# Shaping a Helical Minibinder for a Cro/C1-Type Helix-Turn-Helix Protein

The starting design is a 63-residue minibinder whose two helices are joined by a loop. It lays its first helix along its target, a Cro/C1-type HTH DNA-binding domain-containing protein from Desulfotignum phosphitoxidans DSM 13687. Every structure and binding outcome described here is computed, not measured.

Target sequence: MKGKNLYQALSEEFENDIEYKIEYKILEITEQICSVMKERQITRAELSRKLGTSKTAVTKMLDGSTNFTLRRLIKIADALEKEFDIHLTRDPGEGLI

Starting binder sequence: VSPAEALRAAHFLMMFPLLVALVEMDPPDEDTPEAIARLERRREESERIVERYLAERERRRRQ

The two are predicted to dock like this:
Amino acid sequence: MKGKNLYQALSEEFENDIEYKIEYKILEITEQICSVMKERQITRAELSRKLGTSKTAVTKMLDGSTNFTLRRLIKIADALEKEFDIHLTRDPGEGLI
Amino acid sequence: VSPAEALRAAHFLMMFPLLVALVEMDPPDEDTPEAIARLERRREESERIVERYLAERERRRRQ
Repeated sequence: MKGKNLYQALSEEFENDIEYKIEYKILEITEQICSVMKERQITRAELSRKLGTSKTAVTKMLDGSTNFTLRRLIKIADALEKEFDIHLTRDPGEGLI
Repeated sequence: VSPAEALRAAHFLMMFPLLVALVEMDPPDEDTPEAIARLERRREESERIVERYLAERERRRRQ
């Protein structure tokens, strides 16, 4: 509950800040990875084995404390049997209407 | 407290239940108690960071 109110406050103040944008994207992809693992019951042991790392390293990747390289993200997506897409979209400020 | 630091803390708090669930999906081993303990310490730290940020933000808004 408090986390959601904080997101709203941060967005209103800092949505154009580059460090904020970076952290927000890290959060988005981390949440997707965790959600796929839970939905498909892919354990940390299974993911760590596919990535050639430890369960502890997997936990640290997922707790939002580290940035991902593109190489790491593609390997994770492959291990989860997911496609990984990146897009540069519309100009800043192009709203829905 | 910086906006990036506050965002990381808020994210961790929202993710905490899912992270615990992921740790518990593996059979317990000798590292499991420490993994849970690290998550709980990070949760407590994240709560303090969020509280500090909100207090600082409230003070700025009153000026």

Early in the binder's first helix, Pro3, Leu7 and Ala10 cover a largely hydrophobic patch that includes target Leu6, Tyr7, Leu10, Phe14 and Tyr20. Farther along, binder Met15, Leu18 and Leu22 gather around target Cys34. In the binder's loop, Asp26 and Asp29 pair with target Arg44 and Lys55, while the second helix reaches target Asp63, Leu6 and Leu10.

Each mutant is made from, and compared with, the best design so far, called the template. Substitutions are always in the binder.

## The first helix and the loop

Pro3Lys/His11Leu replaces a proline resting on target Phe14 and a histidine resting on target Leu27. Predicted affinity decreases. Both new side chains keep those partners, although binder Leu22 shifts from target Lys38 to Arg44, and binder Arg42 loses its hydrogen bond to the backbone of target Asp63. The contacts do not reveal which substitution is responsible.

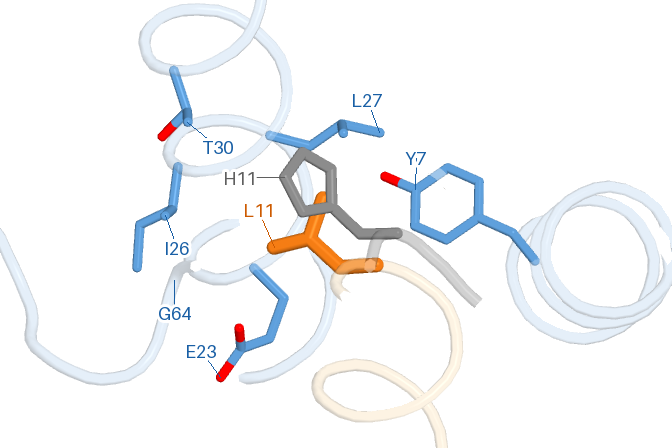
His11Leu, with the old side chain in gray, the new one in orange, and target residues including Tyr7, Glu23 and Leu27 in blue. Here and below, any dashes link polar atoms that lie close in one sampled model; the text goes by what most predictions agree on, which may be fewer bonds.

Ala10Val enlarges a small side chain that lies against target Leu6. Predicted binding is essentially unchanged, and the template keeps alanine. The valine also reaches target Tyr7, while binder Met14 leaves target Gly3. There appears to be room here, but little reward for filling it.

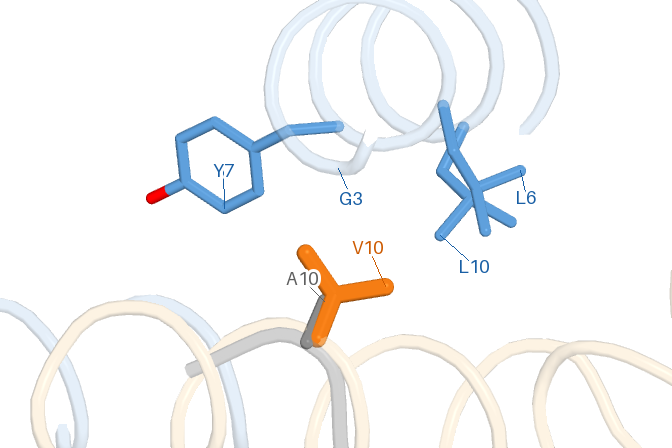
Ala10Val beside target Gly3, Leu6, Tyr7 and Leu10.

In Met25Asn/Leu54Met, the original methionine lies across target Lys38, Gln41 and Thr43, and the leucine only grazes target Leu6. The mutant scores below the template. Met54 settles against target Leu6, but Asn25 makes only faint contact. A short amide probably cannot replace a long, flexible side chain that covers the carbon-rich parts of polar residues, though neither substitution is tested alone.

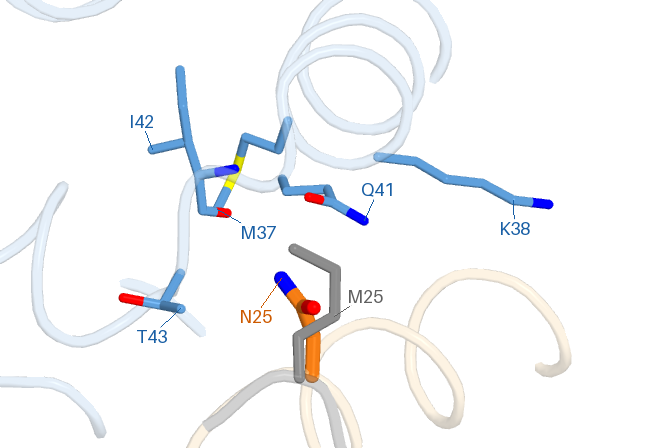
Met25Asn near target Lys38, Gln41, Ile42 and Thr43.

Met14Ser/Asp26Phe changes a methionine touching target Gly3 and Tyr7, along with an aspartate that forms a salt bridge with target Arg44 and hydrogen bonds to the backbone of Arg44 and Ala45. Predicted binding is weaker. Ser14 scarcely reaches target Tyr7, and Phe26 retains only the packing on target Thr43. A phenyl ring cannot stand in for a carboxylate, which may explain part of the loss. New salt bridges from binder Asp31 to target Arg44 and Lys55 evidently do not compensate.

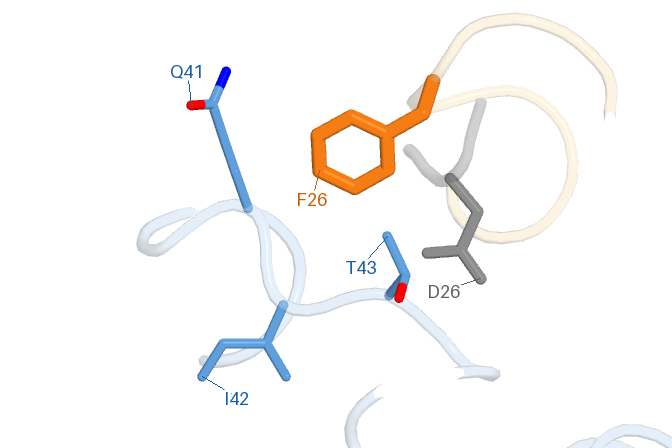
Asp26Phe near target Gln41, Ile42 and Thr43, with the old binder laid onto the new pose.

## Surface positions and packing positions

Arg60Glu reverses a charge near the binder's C-terminus, where the arginine has no lasting contact with the target. The mutant scores about level with the template and is not kept. Glutamate finds no partner either, which probably explains the indifference.

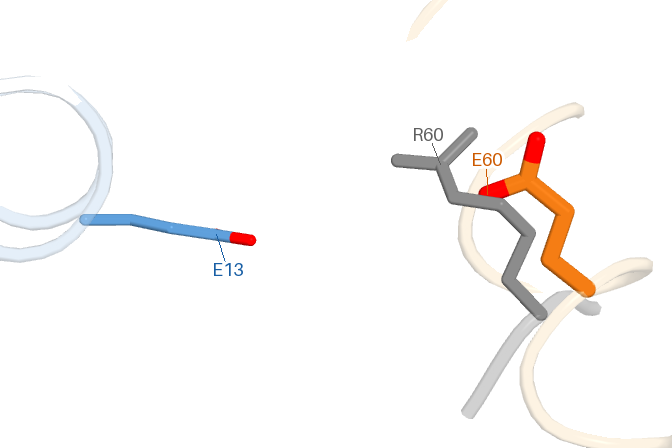
Arg60Glu, shown with target Glu13.

Leu22Ala/Asp29Pro alters a leucine seated among target Cys34, Met37 and Lys38 and an aspartate paired with target Lys55. Predicted affinity decreases sharply. The mutant cannot be placed reliably on the target, so its contacts are unknown. Lost hydrophobic packing, a lost charge pair and a loop constrained by proline are all plausible causes.

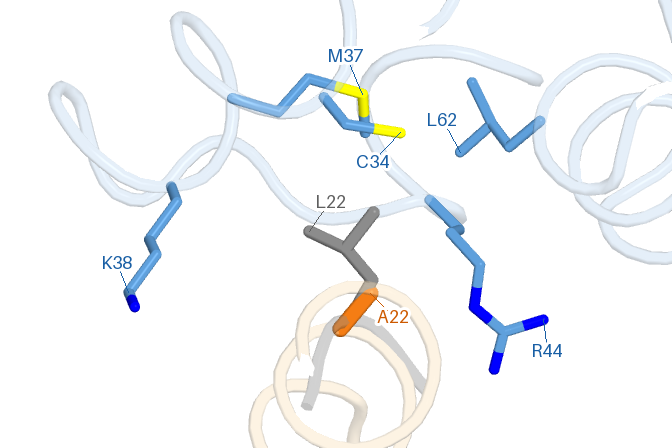
Leu22Ala, shown with target Cys34, Met37, Lys38, Arg44 and Leu62.

Leu7Val/Ala10Leu redistributes bulk between neighboring helical turns. The original leucine touches target Tyr7, Leu10, Tyr20 and Glu23, and the alanine touches target Leu6. Predicted affinity holds roughly steady, so the template stays. The valine keeps only target Tyr20 and Glu23, while the new leucine covers target Leu6, Tyr7 and Leu10. One side chain seems to take over the surface that the other gives up.

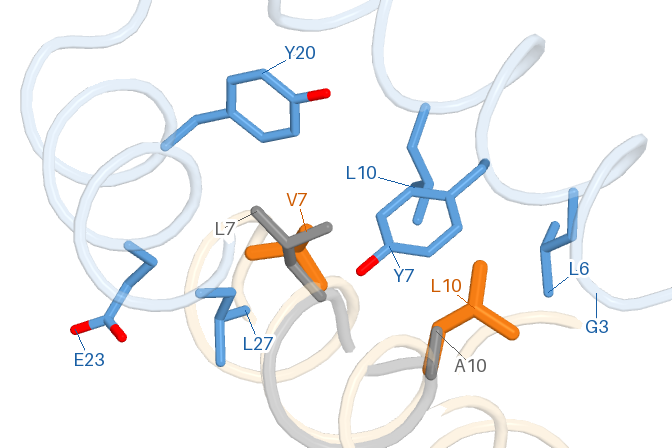
Leu7Val/Ala10Leu against target Leu6, Tyr7, Leu10, Tyr20 and Glu23.

Arg38Tyr replaces a second-helix arginine that only brushes target Thr56. Predicted binding is stronger, and this mutant becomes the template. The tyrosine lies against target Lys60 and Asp63 and hydrogen bonds to the latter. Binder Asp31 also engages target Arg44, Lys55 and Thr56, although binder Arg42 loses its hydrogen bond to the target backbone. A neutral ring probably suits the neighborhood of a lysine better than another positive charge, and it may help seat the start of the second helix.

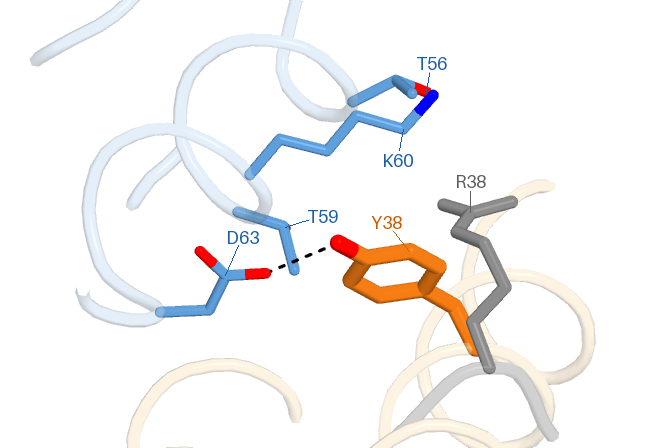
Arg38Tyr beside target Thr56, Thr59, Lys60 and Asp63.

## Around the target's N-terminal helices

Ala6Tyr/Leu7Ile changes an alanine that now rests on target Leu10 and a leucine that now contacts target Tyr7, Tyr20, Glu23, Tyr24 and Leu27. The mutant scores below the new template. Tyr6 hardly meets target Leu10, and the isoleucine gains that residue but loses target Tyr7, Tyr24 and Leu27. Far away, binder Asp31 loses its contacts, suggesting that changes at this end can shift the whole binder.

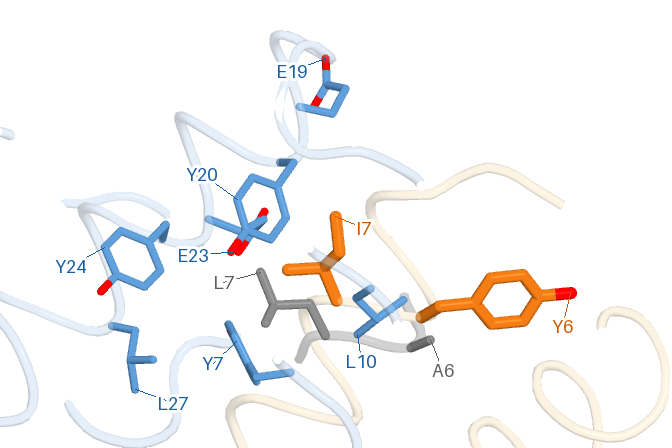
Ala6Tyr/Leu7Ile among target Tyr7, Leu10, Tyr20, Glu23, Tyr24 and Leu27.

Leu7Ile/Leu18Ile combines the same substitution at position 7 with one at a leucine touching target Cys34 and Lys38. Predicted affinity decreases. Ile7 makes the same exchange of partners, Ile18 keeps only target Cys34, and binder Met15 moves from target Glu31 and Cys34 to Leu27. Isoleucine branches close to the backbone and may fit this helical face less well, though the two sites cannot be judged separately.

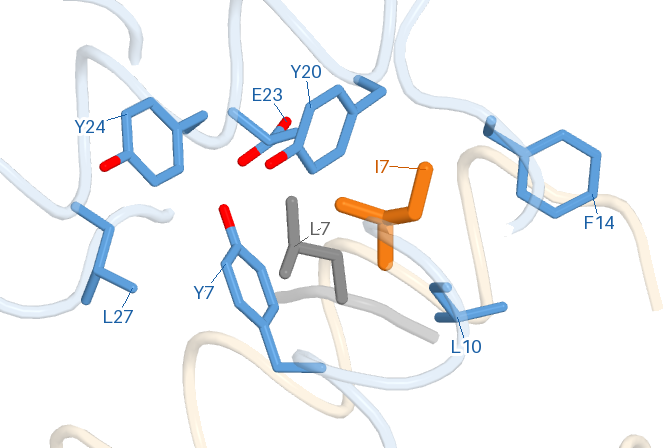
Leu7Ile, shown with target residues including Tyr7, Leu10, Tyr20 and Leu27.

Leu54Lys/Arg57Asn replaces a leucine lying on target Met1 and an arginine that skims target Met1 and Ala9. Predicted binding is about the same, and neither substitution is retained. The new residues make no steady contact, while binder His11 gains a hydrogen bond to target Glu31. Packing on the target's first residue appears to be worth little.

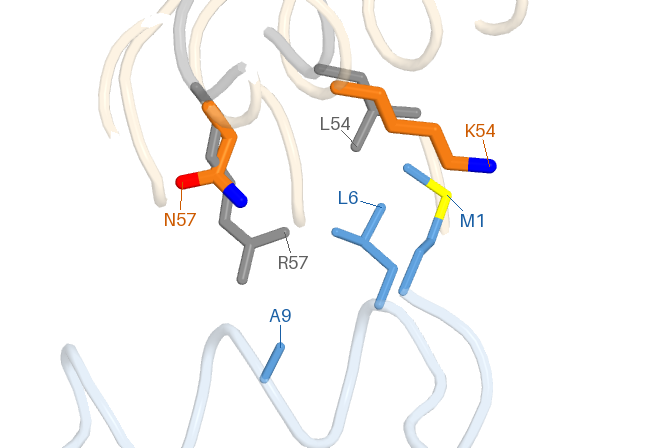
Leu54Lys/Arg57Asn near target Met1, Leu6 and Ala9.

## The polar face from target Arg44 to Gly64

Pro3Thr/Asp31Gln changes the proline on target Phe14 and an aspartate that pairs with target Arg44, leans on Lys55 and hydrogen bonds to Thr56. Predicted binding is much weaker. Thr3 still meets target Phe14, but Gln31 only grazes target Lys55, and binder Asp29 loses its salt bridge to that lysine. Removing a negative charge from this basic patch is the likelier cause, although an effect of losing the proline cannot be excluded.

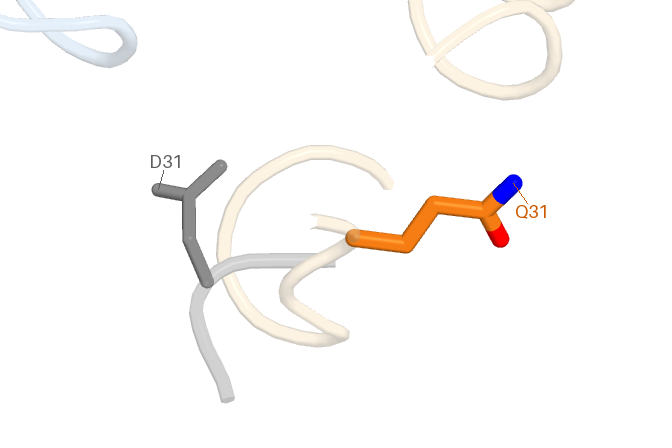
Asp31Gln, with the old binder laid onto the new pose and no target residue near enough to draw.

His11Tyr puts a larger ring in place of a histidine that touches target Tyr7 and Leu27. The mutant scores on a par with the template, which keeps histidine. Tyrosine preserves those contacts and adds target Thr30, Asp63 and Gly64. A wider footprint need not raise predicted affinity, perhaps because burying polar groups carries a cost of its own.

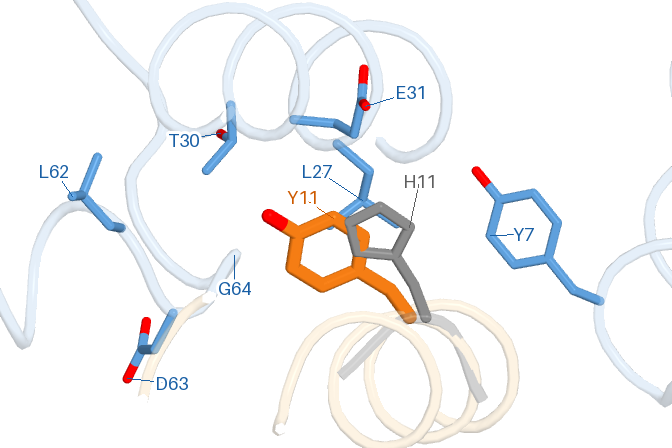
His11Tyr among target Tyr7, Leu27, Thr30, Asp63 and Gly64.

Met25Gly/Ala35Tyr replaces the methionine spanning target Lys38, Gln41 and Thr43 and an alanine just within reach of target Arg44. The mutant scores far below the template. Gly25 has almost no contact, while Tyr35 lies against target Arg44 and Thr59, and binder Asp31 loses its partners. The ring may displace that aspartate, and glycine both removes packing and tends to destabilize helices. Either could account for the drop.

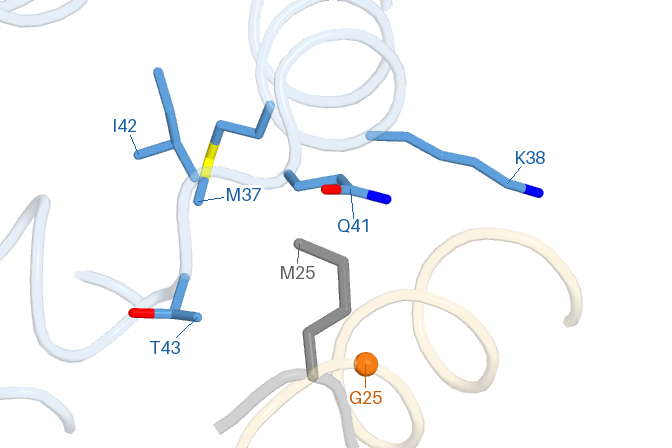
Met25Gly near target Met37, Lys38, Gln41 and Thr43.

Arg42Gln/Arg60Ala removes two arginines, the first paired with target Asp63 and the second without a steady partner. Predicted affinity increases, and both substitutions enter the template. Gln42 barely reaches target Asp63, and Ala60 stays clear of the target. Elsewhere, binder Arg8 meets target Gly64, binder His11 hydrogen bonds to target Glu31, and binder Arg57 pairs with target Glu13. Giving up a salt bridge may let the binder settle better overall, but the local contacts do not explain the gain.

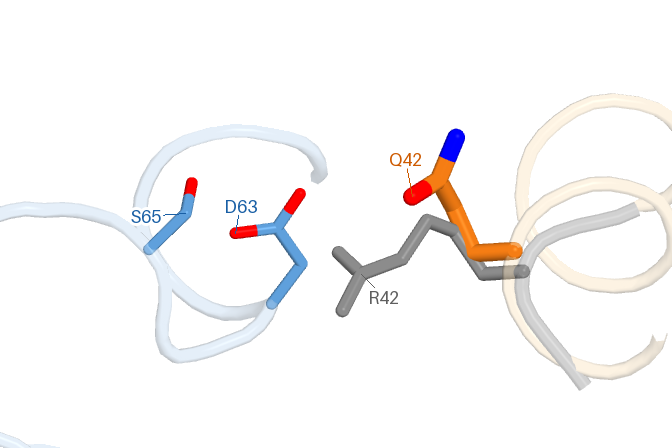
Arg42Gln beside target Asp63 and Ser65.

## Side-chain packing along both helices

Ala6Leu/Leu22Ile alters an alanine now only lightly touching target Leu10 and the leucine among target Cys34, Met37 and Lys38. Predicted affinity is little changed, and the template stands. The new leucine lies on target Leu6 and Leu10, the isoleucine meets target Cys34 and Arg44, and binder Ala21 picks up target Lys38. Position 22 seems to tolerate another bulky hydrophobic residue, though the added packing at position 6 could mask a cost.

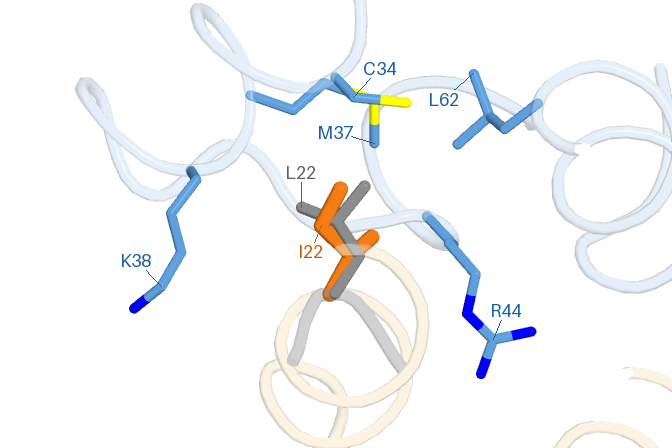
Leu22Ile among target Cys34, Met37, Lys38, Arg44 and Leu62.

Leu7Gly/Ser46Ala changes the leucine contacting target Tyr7, Tyr20, Glu23, Tyr24 and Leu27, together with a serine that has no stable target contact. The mutant scores above the template and replaces it. Gly7 only skims the patch and Ala46 has no partner, but binder Ala4 now reaches target Tyr20, and binder Arg8 reaches target Leu27. Removing the side chain may let the helix lie closer, while alanine may stabilize the second helix. The credit belongs to the pair.

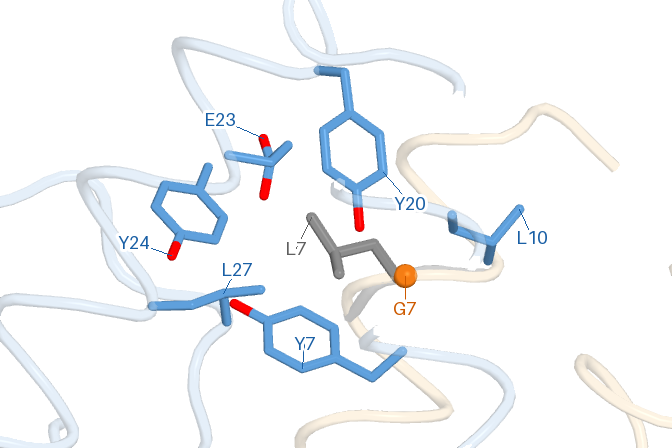
Leu7Gly facing target Tyr7, Leu10, Tyr20, Glu23, Tyr24 and Leu27.

Tyr38Gln/Tyr53Phe replaces one tyrosine that rests on target Lys60 and hydrogen bonds to Asp63, and another that rests on target Leu10. Predicted binding is far weaker, and the template is unchanged. Gln38 has no lasting contact, whereas Phe53 keeps target Leu10 and adds Phe14. Binder Ala4 and Arg8 also lose their recently gained packing. Loss of Tyr38 is the probable cause, since introducing it alone raises predicted affinity.

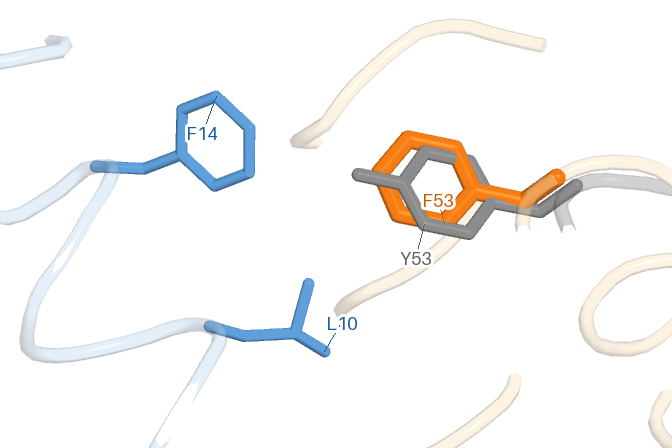
Tyr53Phe beside target Leu10 and Phe14.

## The interface as a whole

The best design carries Leu7Gly/Arg38Tyr/Arg42Gln/Ser46Ala/Arg60Ala. It scores far above the starting design, and its interface is predicted with confidence.

Its sequence is: VSPAEAGRAAHFLMMFPLLVALVEMDPPDEDTPEAIAYLERQREEAERIVERYLAERERARRQ

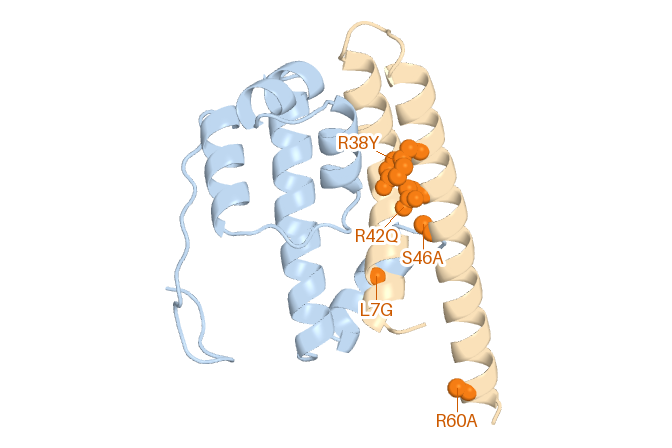
The whole final complex, with the target in pale blue, the binder in pale orange, and side chains that differ from the start as orange spheres.

Against this target, the predictions favor a long helix with a hydrophobic face. Binder Met14 lies against the target's N-terminal region, Met15, Leu18 and Leu22 surround target Cys34, Leu19 meets target Leu62, and Met25 extends over target Lys38, Gln41 and Thr43. Position 7 needs no bulk: glycine is favored there, at least together with Ala46, and binder Ala4, Arg8, Ala10 and His11 cover the surrounding surface.

The predictions also favor aspartates at binder positions 26, 29 and 31, facing the basic patch around target Arg44 and Lys55. Tyrosine at position 38, reaching target Lys60 and Asp63, is the only substitution shown to improve predicted binding by itself. A salt bridge from position 42 appears dispensable.

The changes to avoid, each seen only alongside another substitution, are shortening Met14, Leu22 or Met25, replacing those aspartates or Pro3, putting isoleucine at position 7 or 18, and placing tyrosine at position 6 or 35. Larger side chains at positions 10 and 11 add contacts without a clear predicted gain, and the far end of the second helix appears tolerant of change.